# Nanobody variants against 50S ribosomal protein L30e

Target sequence: MTVVEEIQSSIKSNKTIIGYNESITFIKTGKPKLVVVANNLPVSSRKEIEHNAKVGKIKLEVFDGTSRELGVICGKPYPVSAIVIKG

Starting nanobody, numbered sequentially along the chain: QLQLQESGPGLVKPSETLSLTCTVSGGSVSSILVRNGWIRQPPGKGLEWIGHITSYGRTYYNPSLENRVTISVDTSKNQFSLKLSSVTAADTAVYYCARWDAFTGEIGHRGQGTLVTVSS

The predicted pose of the binder on its target:
Amino acid sequence: MTVVEEIQSSIKSNKTIIGYNESITFIKTGKPKLVVVANNLPVSSRKEIEHNAKVGKIKLEVFDGTSRELGVICGKPYPVSAIVIKG
Amino acid sequence: QLQLQESGPGLVKPSETLSLTCTVSGGSVSSILVRNGWIRQPPGKGLEWIGHITSYGRTYYNPSLENRVTISVDTSKNQFSLKLSSVTAADTAVYYCARWDAFTGEIGHRGQGTLVTVSS
């Protein structure tokens, strides 16, 4: 299963959190299965999300595309820098 | 200082499986900032990407090789490996392990390479 297929399946089953700040919040408070970030995530955001994922022992993957492309995959008319797939 | 070192047999018989290991020192094989993988250079030819594995364990393979390639990680030994099945003389090459920056897609580190010859 590709990362795109996994994301789209997660959206279809209503198990996706969309947005950078929303993702950070869920990492701190929930039990994410996987965090996916766009490849153009700003350096400061990379440090923040890496730190939070490491503390929470959460798996993180860099999507091989920009936030604009990730937004399209998520069905949003705006760029999406990060998402969480819930377990 | 991060270093990558290839290890494995330099000679493989046709139809057998080529197996190489890359040992990572000075850094973690599990870093989310990188993808670990393999490239090769057949004699007289350019570099060919074989594949890589993400920190999540998702694998990406060159379509021309994907039915014969397995890349895996052993976090306890801080290593990752390549298995290429059903080799022929066309698989003779210098094999390099490498780490790509996950965000830019550029190679950040590469091993010195190891020659693998496929011969009877």

None of these binders has been made or tested, so every structure and binding outcome is a prediction.

## Step 1: A102L

The binder's Ala102 sits in CDR3, the third binding loop. Its contacts are unknown because the starting design has no reliable pose. If you try leucine here, what do you anticipate?

Result: A predicted decline. The pose stays uncertain, so contacts cannot explain the loss.

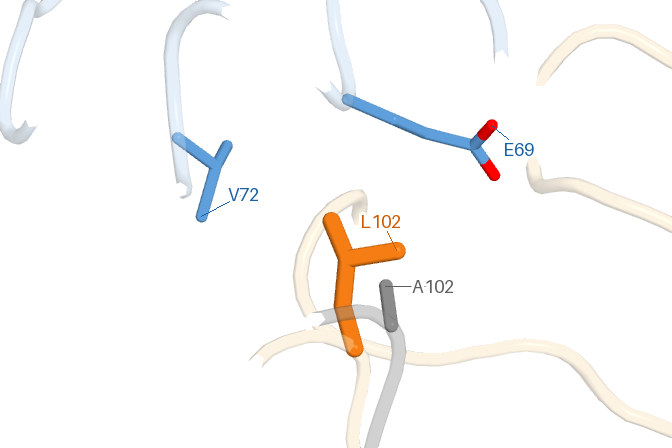
A102L near target Glu69 and Val72, with the old binder overlaid on the new pose (old side chain gray, new one orange, target residues blue). Throughout, dashed lines are the polar contacts of just the one model drawn; the text goes by what most predictions agree on, which may be fewer bonds.

## Step 2: R58N

The binder's Arg58, in CDR2, also has no established partners. Is the variant with a shorter, neutral asparagine predicted to bind better?

Result: No, it is predicted to be worse. Neither design has a dependable pose to show why, and arginine stays.

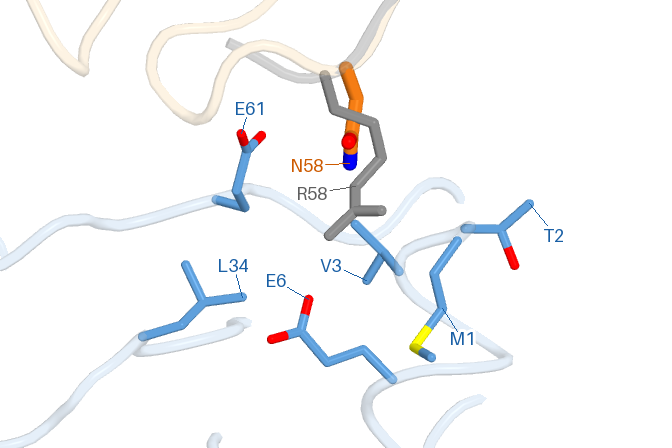
R58N with target Met1, Thr2, Glu6 and Glu61.

## Step 3: L33N

In the binder's CDR1, hydrophobic Leu33, whose contacts are likewise uncertain, becomes polar asparagine. What would you expect this to do to binding?

Result: Weaken it, according to the prediction. The placement remains unresolved, and the starting design keeps its lead.

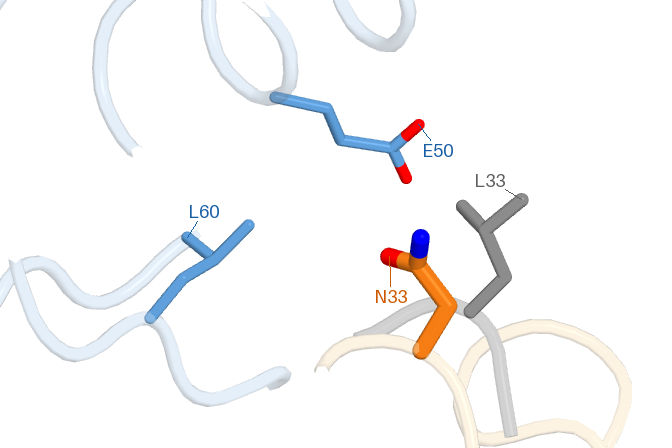
L33N with target Glu50 and Leu60.

## Step 4: S30D

The binder's Ser30, another CDR1 residue without known partners, becomes negatively charged aspartate. What follows for target engagement?

Result: Stronger predicted engagement, making this the best design so far. The binder now has a defined pose, yet Asp30 makes no lasting contact with the target. A longer-range charge effect or a change in loop shape might be responsible. S30D carries forward.

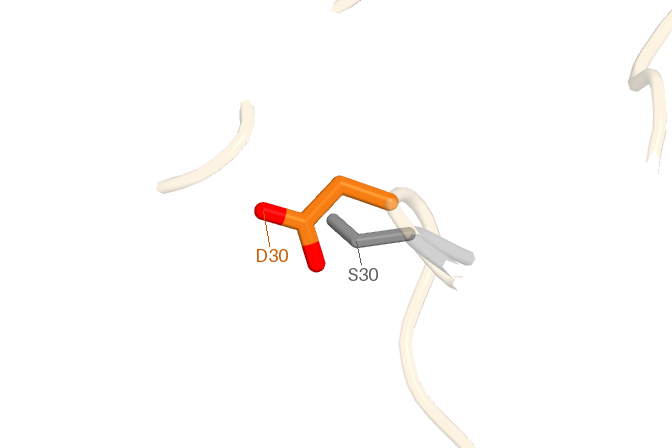
S30D, with no target residue near enough to draw.

## Step 5: R58Y

In the S30D design, the binder's Arg58 forms salt bridges with target Glu6 and Glu61, hydrogen-bonds to the backbone of Met1 and Thr2, and rests against Val3 and Glu61. Does tyrosine here reduce the binder's hold?

Result: Yes, the predicted hold is reduced, and the pose becomes uncertain. Tyrosine can hydrogen-bond, but it probably cannot replace a positive charge beside two glutamates.

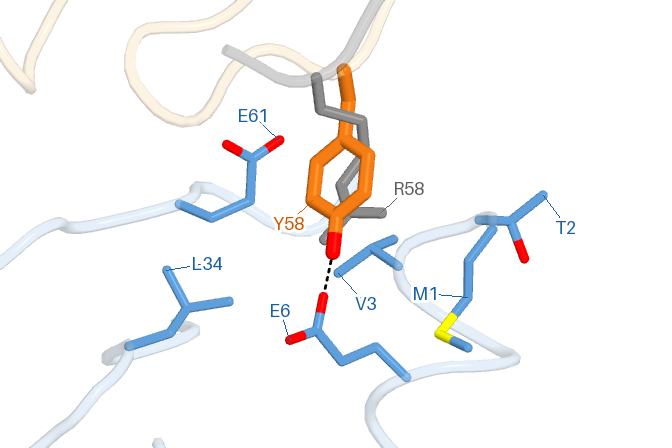
R58Y with target Met1, Thr2, Val3, Glu6 and Glu61.

## Step 6: R35K

The binder's Arg35, in CDR1, makes a salt bridge with target Asp64 and a hydrogen bond to the Val62 backbone. If you try lysine, what outcome do you anticipate?

Result: Essentially no predicted change. Lys35 has no consistent partner, and the hydrogen bond from binder Tyr56 to target Glu6 also disappears. The contacts don't explain why these losses cost so little. Arg35 is kept.

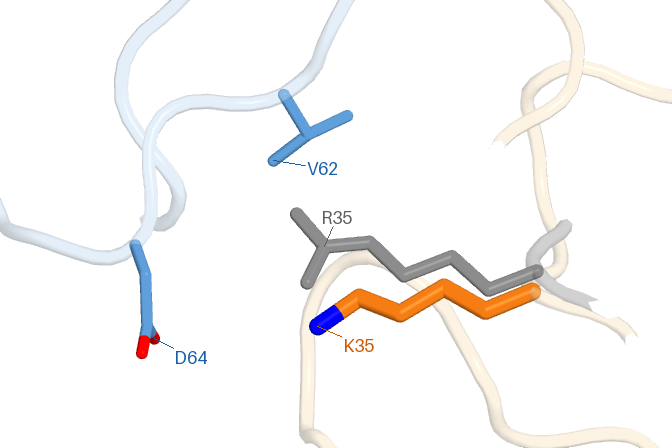
R35K with target Val62 and Asp64.

## Step 7: L33R

The binder's Leu33 lies against target Glu50 in the best design so far. Is an arginine variant predicted to be the better binder?

Result: No, it is predicted to be worse, with no clear pose despite the nearby opposite charge. Since asparagine also loses, the position seems to need leucine's nonpolar packing.

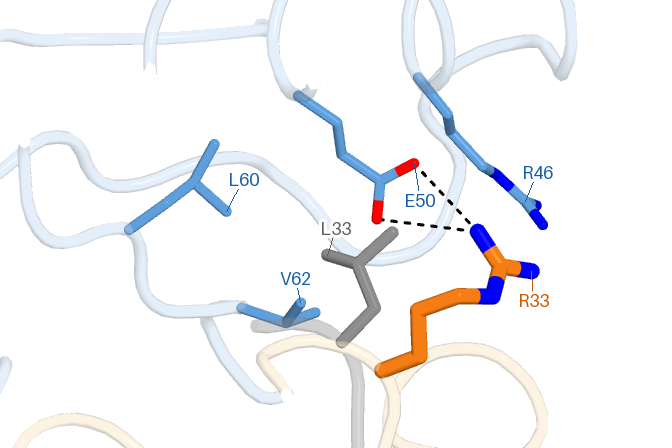
L33R with target Arg46, Glu50, Leu60 and Val62.

## Step 8: T54A

The binder's Thr54, in CDR2, touches target Glu61. What, if anything, would you expect trimming it to alanine to do?

Result: Weaken predicted binding sharply. The variant has no reliable placement. Alanine lacks threonine's hydroxyl and branching methyl, which probably help it fit against that glutamate.

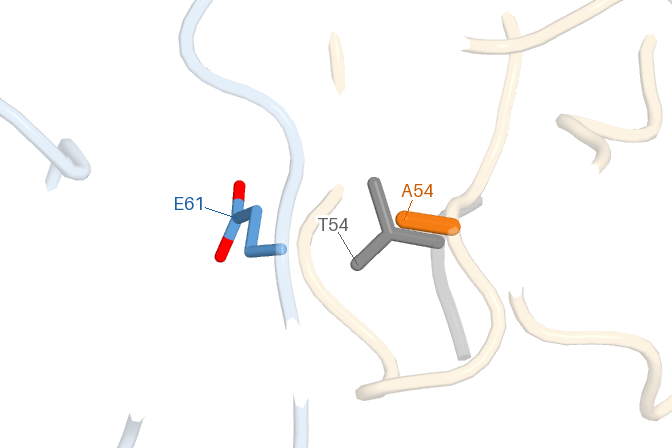
T54A with target Glu61.

## Step 9: A102V

The binder's Ala102 now sits against target Val62. What consequence do you predict for engagement if it grows into valine?

Result: Weaker modelled engagement, with an unresolved pose. Valine and leucine both trail alanine, which suggests there is little room here for extra hydrophobic bulk.

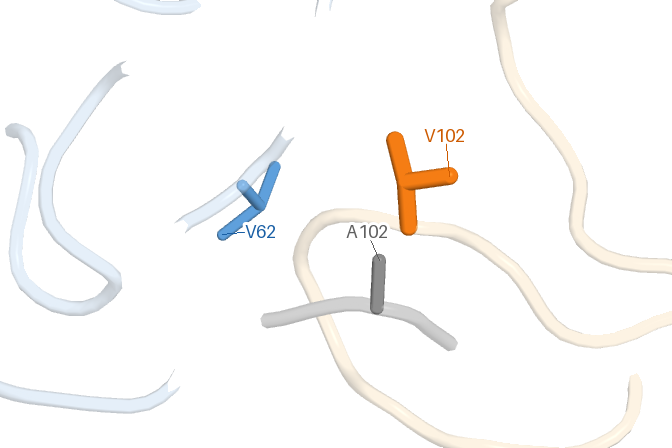
A102V with target Val62.

## Step 10: R58I

Isoleucine replaces the binder's Arg58, which links target Glu6, Glu61 and the N-terminal backbone. Does this loosen the hold?

Result: Yes, the computed hold loosens, and no trustworthy pose emerges. Asparagine, tyrosine and isoleucine all fall short, pointing to a need for arginine's charge, reach and hydrogen-bond donors.

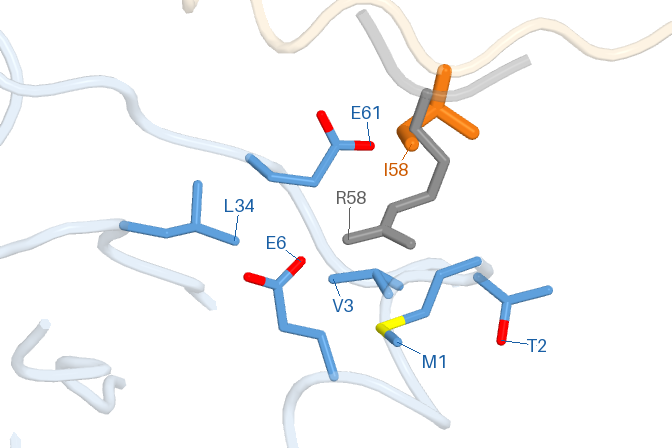
R58I with target Met1, Thr2, Glu6 and Glu61.

## Step 11: Y56G

The binder's Tyr56, in CDR2, hydrogen-bonds to target Glu6 and nestles against Leu34, Lys59 and Glu61. If you try glycine, what happens to binding?

Result: A large predicted decline, leaving the pose in doubt. Removing the side chain probably empties this patch, and glycine may also make the loop floppier.

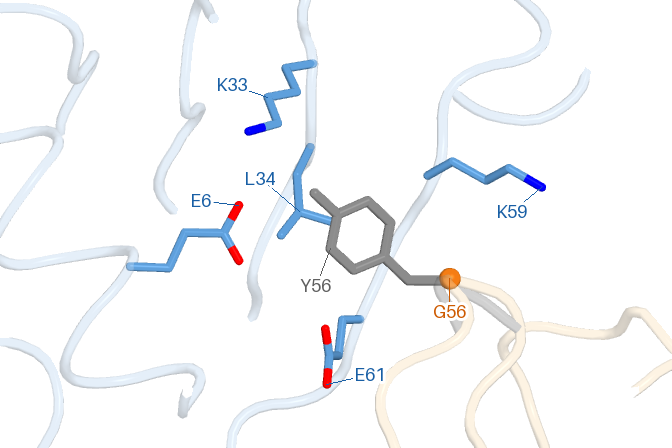
Y56G overlaid on the earlier design's pose, with target Glu6, Leu34, Lys59 and Glu61.

## Step 12: F103L

The binder's Phe103, in CDR3, presses against target Val37, Asn39, Arg46 and Val62. Is the leucine variant predicted to bind better?

Result: No, it is predicted to be far worse, and it lacks a convincing pose. Leucine is still hydrophobic, but it probably cannot cover the same surface as a broad, flat ring.

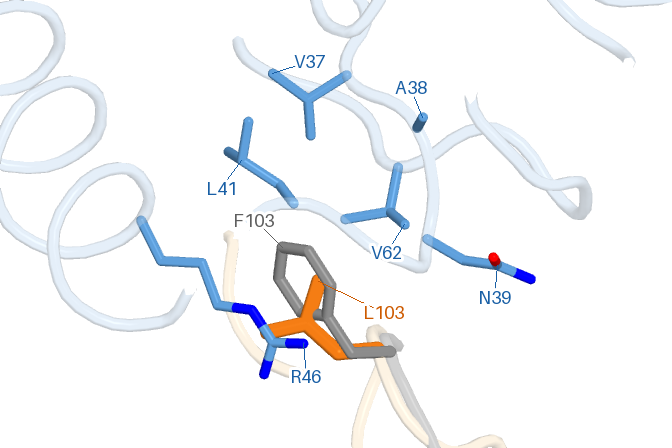
F103L overlaid on the earlier design's pose, with target Val37, Asn39, Arg46 and Val62.

## Step 13: G108D

The binder's Gly108, in CDR3, has no persistent contact with the target. What would you expect aspartate here to do to binding strength?

Result: Strengthen it, in the prediction. Asp108 has no steady partner either, so contacts don't account for the gain. It may restrain the loop or shift the overall charge favorably. G108D joins S30D in the best design so far.

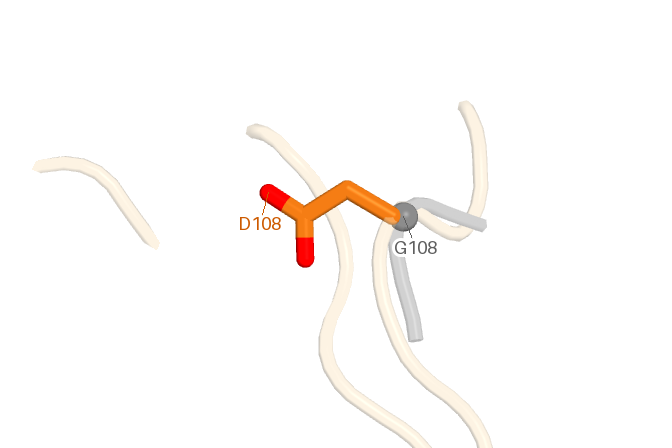
G108D, with no target residue close enough to show.

## Step 14: Y56L

The binder's Tyr56 still hydrogen-bonds to target Glu6, and lies against it as well as Leu34, Lys59 and Glu61. What does a mutation to leucine mean for engagement?

Result: Much weaker predicted engagement, with no settled placement. A hydrophobic side chain alone is apparently too little to stand in for tyrosine.

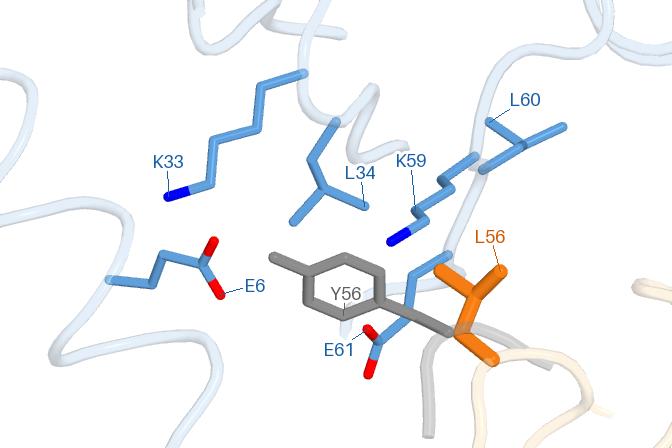
Y56L with target Glu6, Leu34, Lys59 and Glu61.

## Step 15: Y56F

Phenylalanine keeps the ring of the binder's Tyr56 and removes only the hydroxyl that bonds to target Glu6. Does that reduce the hold?

Result: Yes, the predicted hold is greatly reduced. Phe56 still touches target Leu34 and Lys59, but loses Glu6 and Glu61. The hydroxyl therefore seems important, perhaps partly for seating the ring. Its hydrogen bond may not be the whole explanation, since R35K loses that bond with no clear penalty.

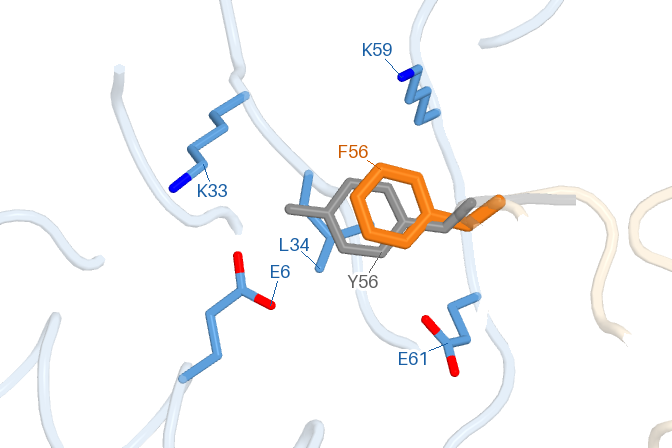
Y56F with target Glu6, Leu34, Lys59 and Glu61.

## Step 16: S31E

The binder's Ser31, in CDR1, makes no regular contact with the target. If you try the longer, negatively charged glutamate, what do you anticipate?

Result: A large predicted improvement, and the mutation is kept. Glu31 forms a salt bridge with target Lys54. It also comes near the like-charged target Glu50, but the attraction appears to outweigh any repulsion.

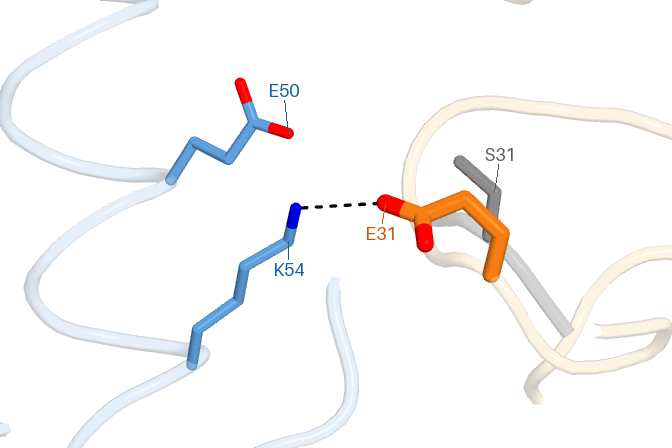
S31E with target Glu50 and Lys54.

## The overall best: S30D, S31E and G108D

With these three mutations, the nanobody is predicted to bind far better than the starting design, and its interface is modelled with confidence.

Final sequence: QLQLQESGPGLVKPSETLSLTCTVSGGSVDEILVRNGWIRQPPGKGLEWIGHITSYGRTYYNPSLENRVTISVDTSKNQFSLKLSSVTAADTAVYYCARWDAFTGEIDHRGQGTLVTVSS

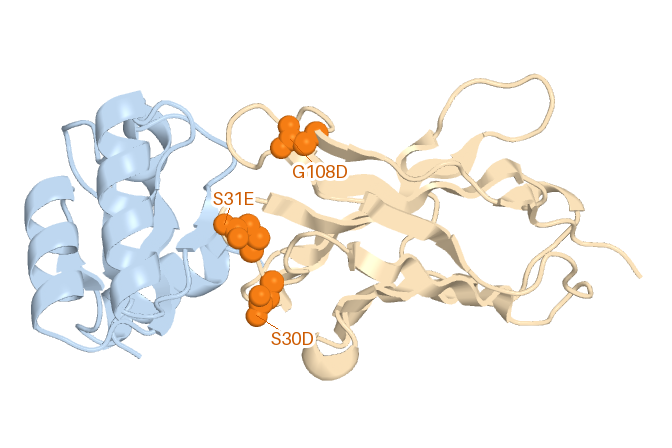
The final complex, with the target pale blue, the binder pale orange and the S30D, S31E and G108D side chains as orange spheres.

## What this target wants from a binder

Around target Glu6 and Glu61, the predictions favor a CDR2 that combines packing with polar bonds. The binder's Arg58 pairs with both glutamates, Tyr56 supplies a ring and a hydroxyl, and Thr54 hydrogen-bonds to Glu61 in the final model.

Near target Val62, they favor a small residue beside a large aromatic one in CDR3. The binder's Ala102 fits against that valine, while Phe103 also spreads across target Val37, Asn39, Leu41 and Arg46.

In CDR1, they favor nonpolar Leu33 against target Glu50 and Leu60, and acidic Glu31 reaching target Lys54. The binder's Ile32 shares this patch but is never varied, and its Arg35 can become lysine with little predicted effect. Aspartates at binder positions 30 and 108 help without steady contacts.

The changes to avoid in the binder, by these predictions, are extra bulk at 102, polar or charged residues at 33, neutral residues at 58, and smaller side chains at 54, 56 or 103.